# Single substitutions in a nanobody designed against a Methanosarcina TPR domain protein

The target was the TPR domain protein, a putative component of the TonB system, from Methanosarcina sp. Kolksee.

Target sequence, possibly a single domain of the protein: MGRYEEAIIAYDKAIETGPKYIHAWNNKGIALYCLGRYEEAIITYKKALEINPKYVPAWNRKGNAFNDLGRYEEALQAYEKALEIDPKYVYAWHNKGIALENLGRHEEASACYKRAEELKNK

Starting nanobody (VHH), numbered sequentially along the chain: QVQLQESGGGLVQAGGSLRLSCAASGSKYPIFRMGWYRQAPGKQRELVAHSTNDGIINYADSVKGRFTISRDNAKNTVYLQMNSLKPEDTAVYYCNAQDKDSGDNFLFYWGQGTQVTVSS

Modelled complex:
Amino acid sequence: MGRYEEAIIAYDKAIETGPKYIHAWNNKGIALYCLGRYEEAIITYKKALEINPKYVPAWNRKGNAFNDLGRYEEALQAYEKALEIDPKYVYAWHNKGIALENLGRHEEASACYKRAEELKNK
Amino acid sequence: QVQLQESGGGLVQAGGSLRLSCAASGSKYPIFRMGWYRQAPGKQRELVAHSTNDGIINYADSVKGRFTISRDNAKNTVYLQMNSLKPEDTAVYYCNAQDKDSGDNFLFYWGQGTQVTVSS
Repeated sequence: MGRYEEAIIAYDKAIETGPKYIHAWNNKGIALYCLGRYEEAIITYKKALEINPKYVPAWNRKGNAFNDLGRYEEALQAYEKALEIDPKYVYAWHNKGIALENLGRHEEASACYKRAEELKNK
Repeated sequence: QVQLQESGGGLVQAGGSLRLSCAASGSKYPIFRMGWYRQAPGKQRELVAHSTNDGIINYADSVKGRFTISRDNAKNTVYLQMNSLKPEDTAVYYCNAQDKDSGDNFLFYWGQGTQVTVSS
């Protein structure tokens, strides 16, 4: 059993004890994502977002999982939600650009990358 | 600051083989995930294969059994062995790297691409 599978077992135990502990849900989602279990990661991030709908990292990470599934429009929607909540979240600008490139929308992707770079330099 | 350098593309007859490589610079540690996407004219970019630094591999259905991804973590280099090539494999192949920071945030990087052309 690898380190991510062991982590999931531990997070499931934490969730069993405290089902509204957002960090356990988010961290389980990360472990699932790293294992390539993208659909399970999405479900898990949705649970974190039920607890706190303004938890920007989970929106961004849900976008990453959609992107890796080839569901690029759903990835864009998730990144846009992250940016609606925190327009300075550099990761979501960059990752939105990636999804746009995968859709062939290169000019829009370039604008997103430029925005991410501008935020890093402020 | 991860920079990617692809090599190994070219022109090959149907049924032939090519080996792509991509070296990453700008990271002291093995990059979390490296892989290959491709883009044919008029199509959106699609995953070909990627491999995490601990060996979790994913292939597109269209290449399973024909392509093999491998990597050398010490050199931060990913390889794509492409066998039994078909004209449908003609595309620009892009190296992709996904680096993970200490906060479990992922950053994605692209290479400039290498042309693979498979003639019938």

None of these binders was made or assayed, and all structures and binding effects were computed.

Step 1. D104Q was predicted to make the binder bind the target about as well as before. In CDR3, the aspartate lay against target I30 and formed a backbone hydrogen bond with target R61, and glutamine did the same. Neither interaction requires a negative charge, which may explain why a longer, neutral side chain was tolerated. The starting design remained the running best.

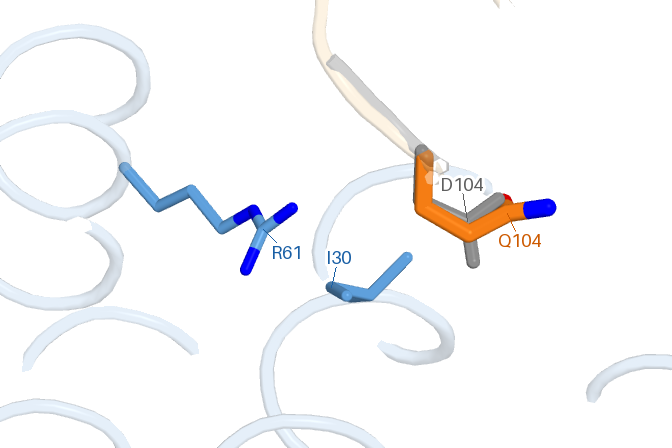
Binder substitution D104Q beside target I30 and R61, with the old side chain in gray, the new one in orange and the target residues in blue. The close-ups each come from a single predicted structure, whose polar contacts are dashed; a bond that most other predictions lack is treated as absent in the text.

Step 2. Versus the running best, D101N was predicted to bind worse. The CDR3 aspartate hydrogen-bonded to target Y91, and asparagine kept that bond while also packing against the tyrosine. These contacts did not explain the decline, although a neutral amide may accept a hydrogen bond less strongly than a carboxylate. D101 was retained.

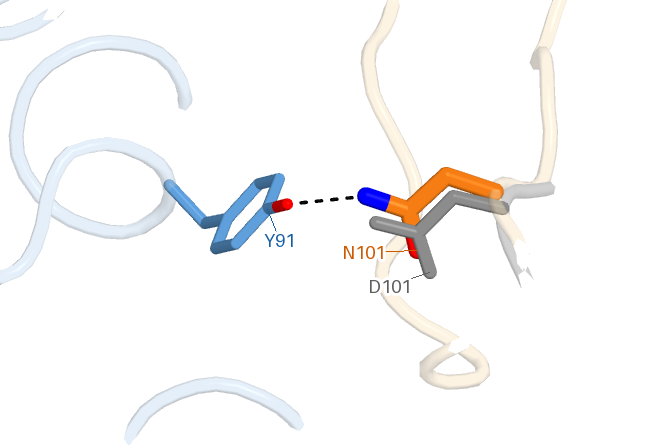
Binder substitution D101N with target Y91.

Step 3. For N105S, the computed binding relative to the running best was far worse. The CDR3 asparagine hydrogen-bonded to target Y89 and rested on target Y91, whereas the shorter serine kept only the Y91 contact. Binder D104 also lost its packing against target I30. New hydrogen bonds from the binder framework, Y37 to target D68 and R45 to target N102, evidently did not compensate. Serine probably lacked the reach to anchor this part of the loop, and it was not kept.

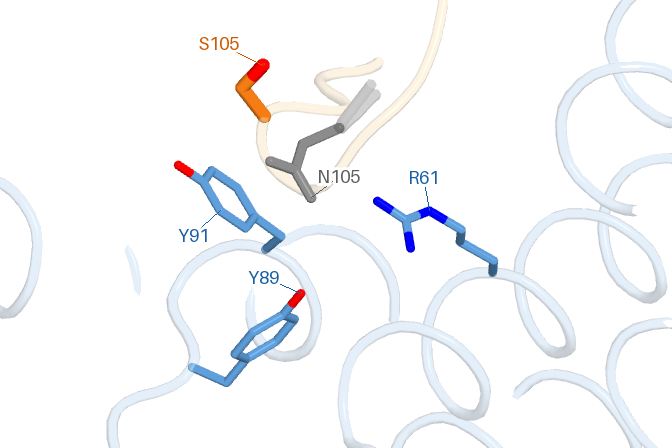
Binder substitution N105S with target R61, Y89 and Y91.

Step 4. With R33Y swapped in, the design ended up a far weaker binder in the prediction. The CDR1 arginine had formed a hydrogen bond with target Y38 and a salt bridge with target D68. The tyrosine variant could not be placed reliably on the target, so its contacts were unknown. Removal of the positive charge facing D68 was a plausible cause, and the arginine stayed.

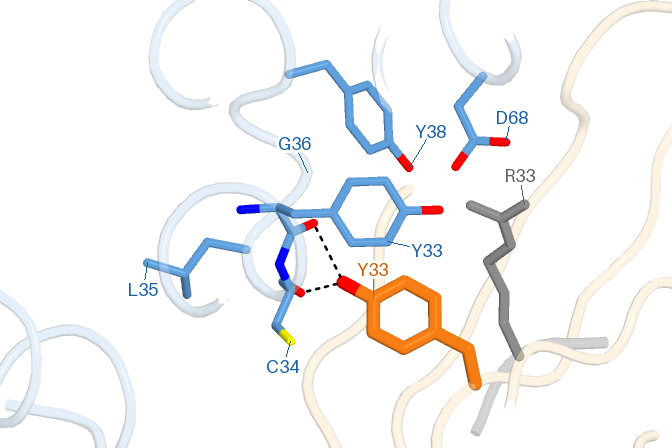
Binder substitution R33Y with target Y33, C34, L35, G36, Y38 and D68.

Step 5. Against the target, D54S made for a far worse predicted binder. This CDR2 aspartate only grazed target Y4, yet the serine variant yielded no dependable model of the complex. So slight a contact did not account for so large an effect. The aspartate might have supported the loop's shape or contributed through its charge, but neither role was established. The running best was unchanged.

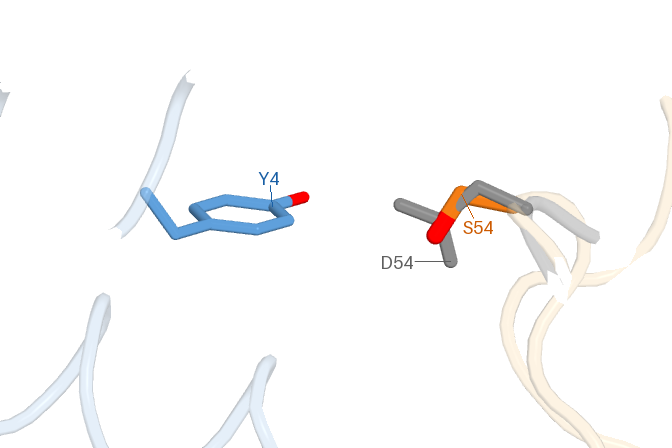
Binder substitution D54S with target Y4.

Step 6. F32I was predicted to make the binder bind the target worse. The CDR1 phenylalanine packed against target C34, while isoleucine held no consistent contact with the target. Both side chains are hydrophobic, so the difference probably lay in the reach and flat face of the ring, which a shorter, branched side chain could not reproduce. F32 was retained.

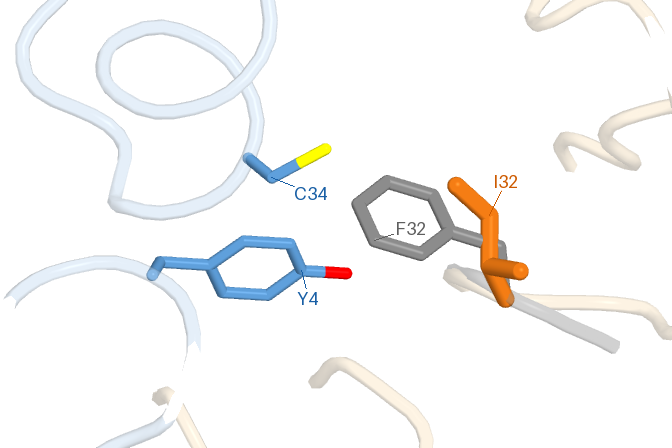
Binder substitution F32I with target Y4 and C34.

Step 7. Versus the running best, R33S was modelled as binding far worse. Serine is too short and lacks the charge to replace the arginine's bonds to target Y38 and D68, and again no reliable binding orientation emerged. A large aromatic residue and a small polar one had now fared alike at this CDR1 position, suggesting that it needed a long, positively charged side chain. The substitution was discarded.

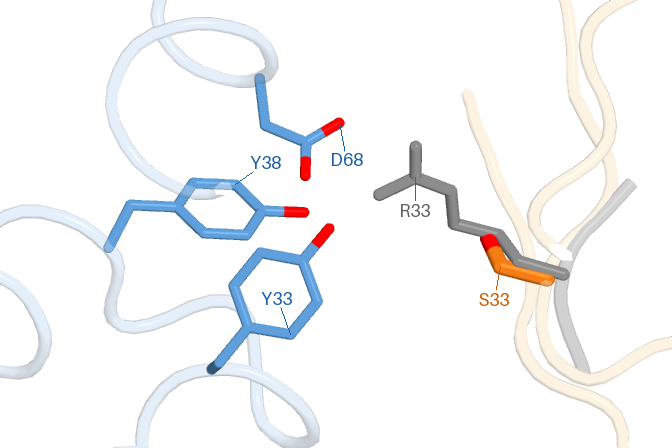
Binder substitution R33S with target Y33, Y38 and D68.

Step 8. For F108L, the computed binding relative to the running best was worse. The CDR3 phenylalanine lay against target N64, N95 and I98 and made a backbone hydrogen bond to target H94. Leucine preserved all of this except the N64 contact. It appeared to fill less of the site while offering no new interaction in return, and it was not carried forward.

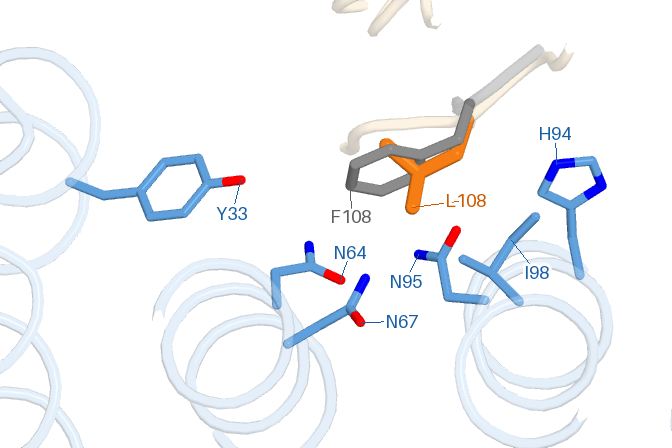
Binder substitution F108L with target residues including N64, H94, N95 and I98.

Step 9. With F108Q swapped in, the design ended up a stronger predicted binder. Glutamine kept the backbone bond to target H94 and the packing against I98, gave up the contacts with N64 and N95, and added a hydrogen bond to target D68. Elsewhere, binder N105 lost its hydrogen bond to target Y89. The target surface around binder position 108 is largely polar, so an amide able to bond with D68 plausibly suited it better than either phenylalanine or leucine. The F108Q design became the running best.

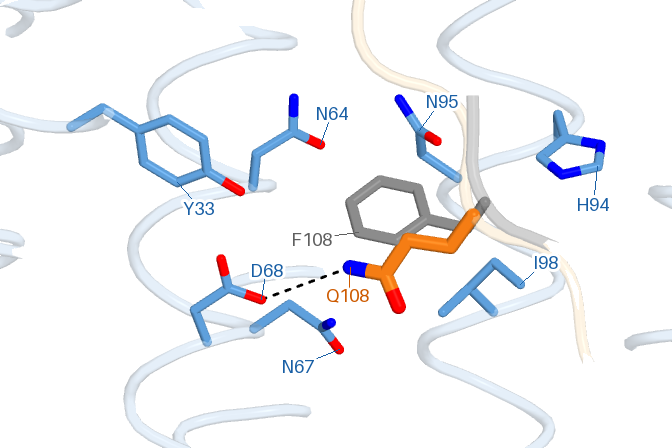
Binder substitution F108Q with target residues including N64, D68, H94, N95 and I98.

Step 10. Against the target, H50R made for a better binder in the prediction. The CDR2 histidine had only marginal contact with target Y38. Arginine hydrogen-bonded to that tyrosine, packed against it and target D68, and donated a hydrogen bond to the D68 backbone. Its length and guanidinium group probably let it engage a patch that histidine could scarcely reach, the same one bound by binder R33. H50R was carried forward together with F108Q.

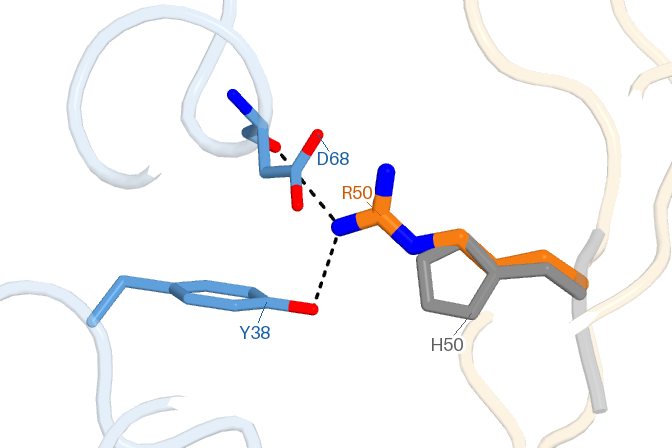
Binder substitution H50R with target Y38 and D68.

Step 11. R50W was predicted to make the binder bind the target worse. Tryptophan still hydrogen-bonded to target Y38, but it lay against target L35 and G36 and no longer engaged D68. Binder I56 gained contact with target Y4, while binder K100 lost its contact with target C34. Hydrogen bonds present in the running best, from binder N105 to target Y91 and from binder W110 to target E101, also disappeared. Bulk alone thus seemed a poor replacement for arginine's interaction with D68, and R50 was retained.

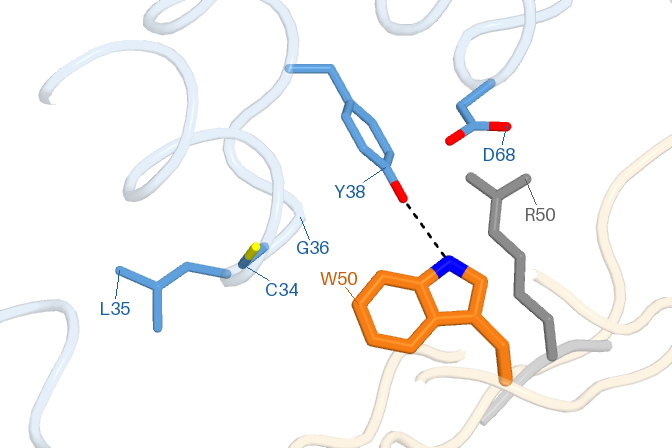
Binder substitution R50W with target C34, L35, G36, Y38 and D68.

Step 12. Versus the running best, which now carried R50 and Q108, D104Q was predicted to bind about equally well. As in step 1, the packing against target I30 and the backbone bond to target R61 survived. Nearby, binder K100 exchanged its contact with target C34 for a hydrogen bond to target Y4. The same outcome in both backgrounds suggested that the charge at position 104 mattered little. The substitution was not adopted.

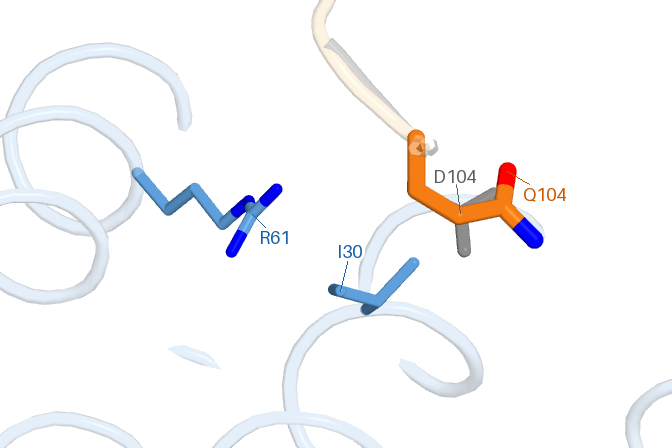
Binder substitution D104Q with target I30 and R61.

Step 13. For the reversion Q108F, the computed binding relative to the running best was far worse. Phenylalanine recovered its packing against target N64 and N95 and kept the H94 and I98 contacts, but it could not hydrogen-bond to target D68. Binder N105 also lost its bond to target Y91. A new salt bridge from binder R50 to D68 and a backbone hydrogen bond from binder F106 to target N95 did not offset the change. This supported the inference from step 9 that the site favored an amide, and Q108 stayed.

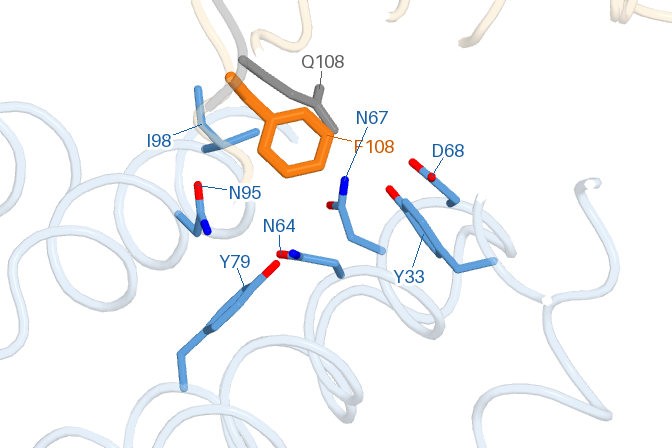
Binder substitution Q108F with target residues including N64, D68, N95 and I98.

Step 14. With G103V swapped in, the design ended up a far weaker binder in the model. The CDR3 glycine had made a backbone hydrogen bond to target R61, and the valine variant had no trustworthy placement on the target. Glycine allows close approach and backbone angles that are unfavorable for a branched residue, so crowding or distortion of the loop was a reasonable explanation. G103 was retained.

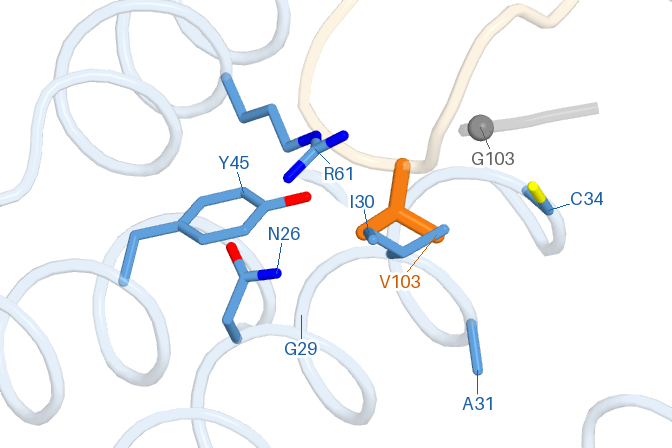
Binder substitution G103V, laid onto the earlier design's pose, with target residues including N26, G29, I30 and R61.

Step 15. Against the target, N105V made for a far worse predicted binder. In the running best, this CDR3 asparagine both packed against and hydrogen-bonded to target Y91, and valine kept only the packing. The bonds from binder Q108 to target D68 and from binder W110 to target E101 were lost as well, although binder R50 gained a salt bridge with D68. Serine and valine had each preserved contact with Y91 without a hydrogen bond to either target tyrosine, which pointed to the asparagine amide as the important feature. The running best was unchanged.

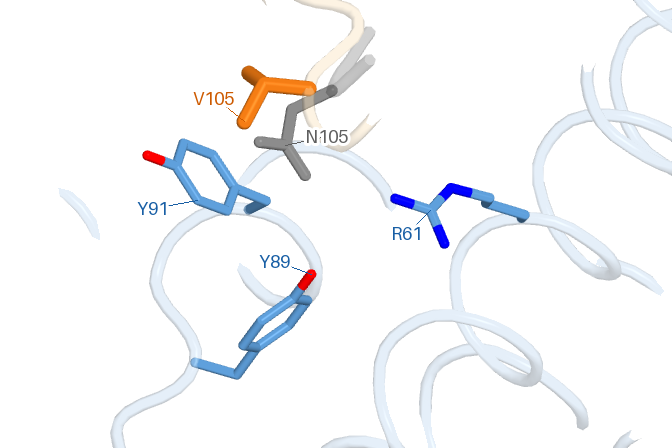
Binder substitution N105V with target R61, Y89 and Y91.

Step 16. F106S was predicted to make the binder bind the target far worse. The CDR3 phenylalanine covered target Y33 and C34, whereas serine merely brushed target N95. Binder Q98 also lost its packing against target Y33, binder D101 its bond to target Y91, and binder D104 its contact with target I30. The ring therefore seemed both to cover a hydrophobic patch and to brace the surrounding loop. As in steps 13 and 15, a salt bridge from binder R50 to target D68 appeared without rescuing the variant. F106 was retained.

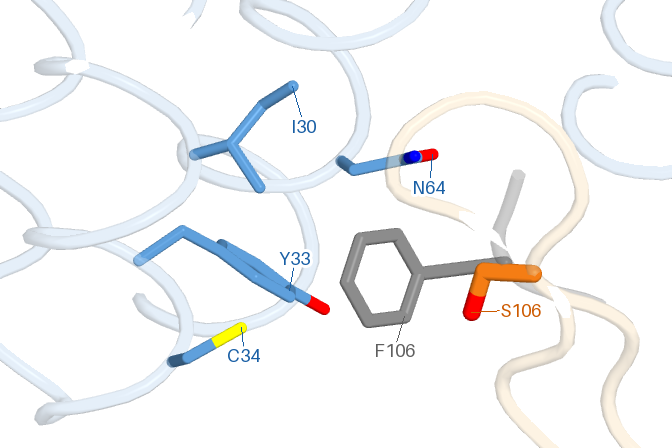
Binder substitution F106S with target I30, Y33, C34 and N64.

Step 17. Versus the running best, D99T was predicted to bind better. Neither aspartate nor threonine at this CDR3 position made persistent contact with the target. Elsewhere, binder Q44 gained packing against target Y72, and binder Q98 lost its packing against target Y33. These shifts did not clearly explain the gain, which may have arisen indirectly from the loop's conformation or reduced negative charge. D99T was kept.

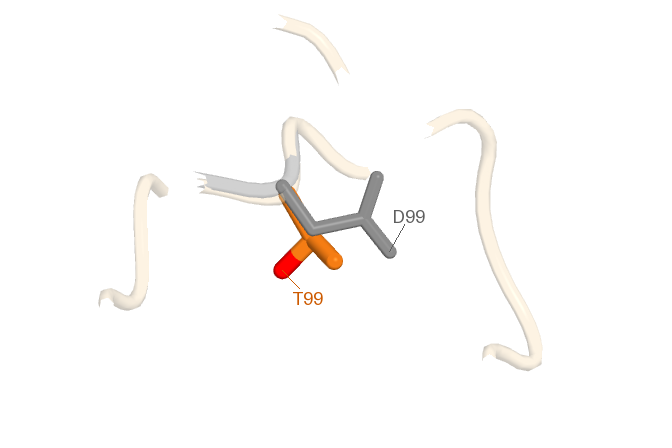
Binder substitution D99T, with no target residue close enough to be drawn.

The best design overall combined H50R, D99T and F108Q. It was predicted to bind far better than the starting nanobody, and its interface was modelled with confidence.

Final sequence: QVQLQESGGGLVQAGGSLRLSCAASGSKYPIFRMGWYRQAPGKQRELVARSTNDGIINYADSVKGRFTISRDNAKNTVYLQMNSLKPEDTAVYYCNAQTKDSGDNFLQYWGQGTQVTVSS

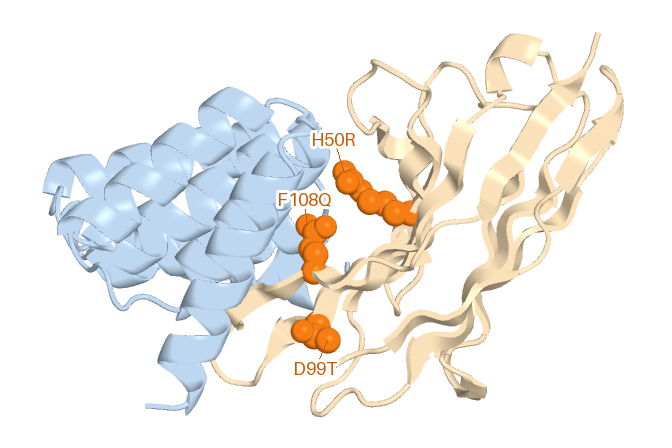
The whole final complex, with the target in pale blue, the binder in pale orange and the side chains changed by H50R, D99T and F108Q as orange spheres.

Taken together, the predictions favored long hydrogen-bond donors around target Y38 and D68. Arginines at binder positions 33 and 50 each bonded to Y38 and formed a salt bridge with D68 in the final model, and glutamine at 108 also reached D68. The more hydrophobic patch of target I30, Y33 and C34 favored phenylalanine at binder positions 32 and 106. Within CDR3, the preferred residues were glycine at 103 beside target R61, asparagine at 105 against target Y91, aspartate over asparagine at 101, and threonine over aspartate at 99. Position 104 accepted either aspartate or glutamine. Binder Q44, R45, I56, Q98, K100, L107 and W110 completed the interface but were never varied, so their preferences remained unknown.

The predictions argued against tyrosine or serine at binder position 33, tryptophan or histidine at 50, and the hydrophobic residues tried at 108. They also disfavored removing the ring at 32 or 106, replacing the amide at 105, and placing valine at 103. Serine at 54 was strongly disfavored even though the aspartate there scarcely met the target, so sparse contact did not mean that a position was free to change.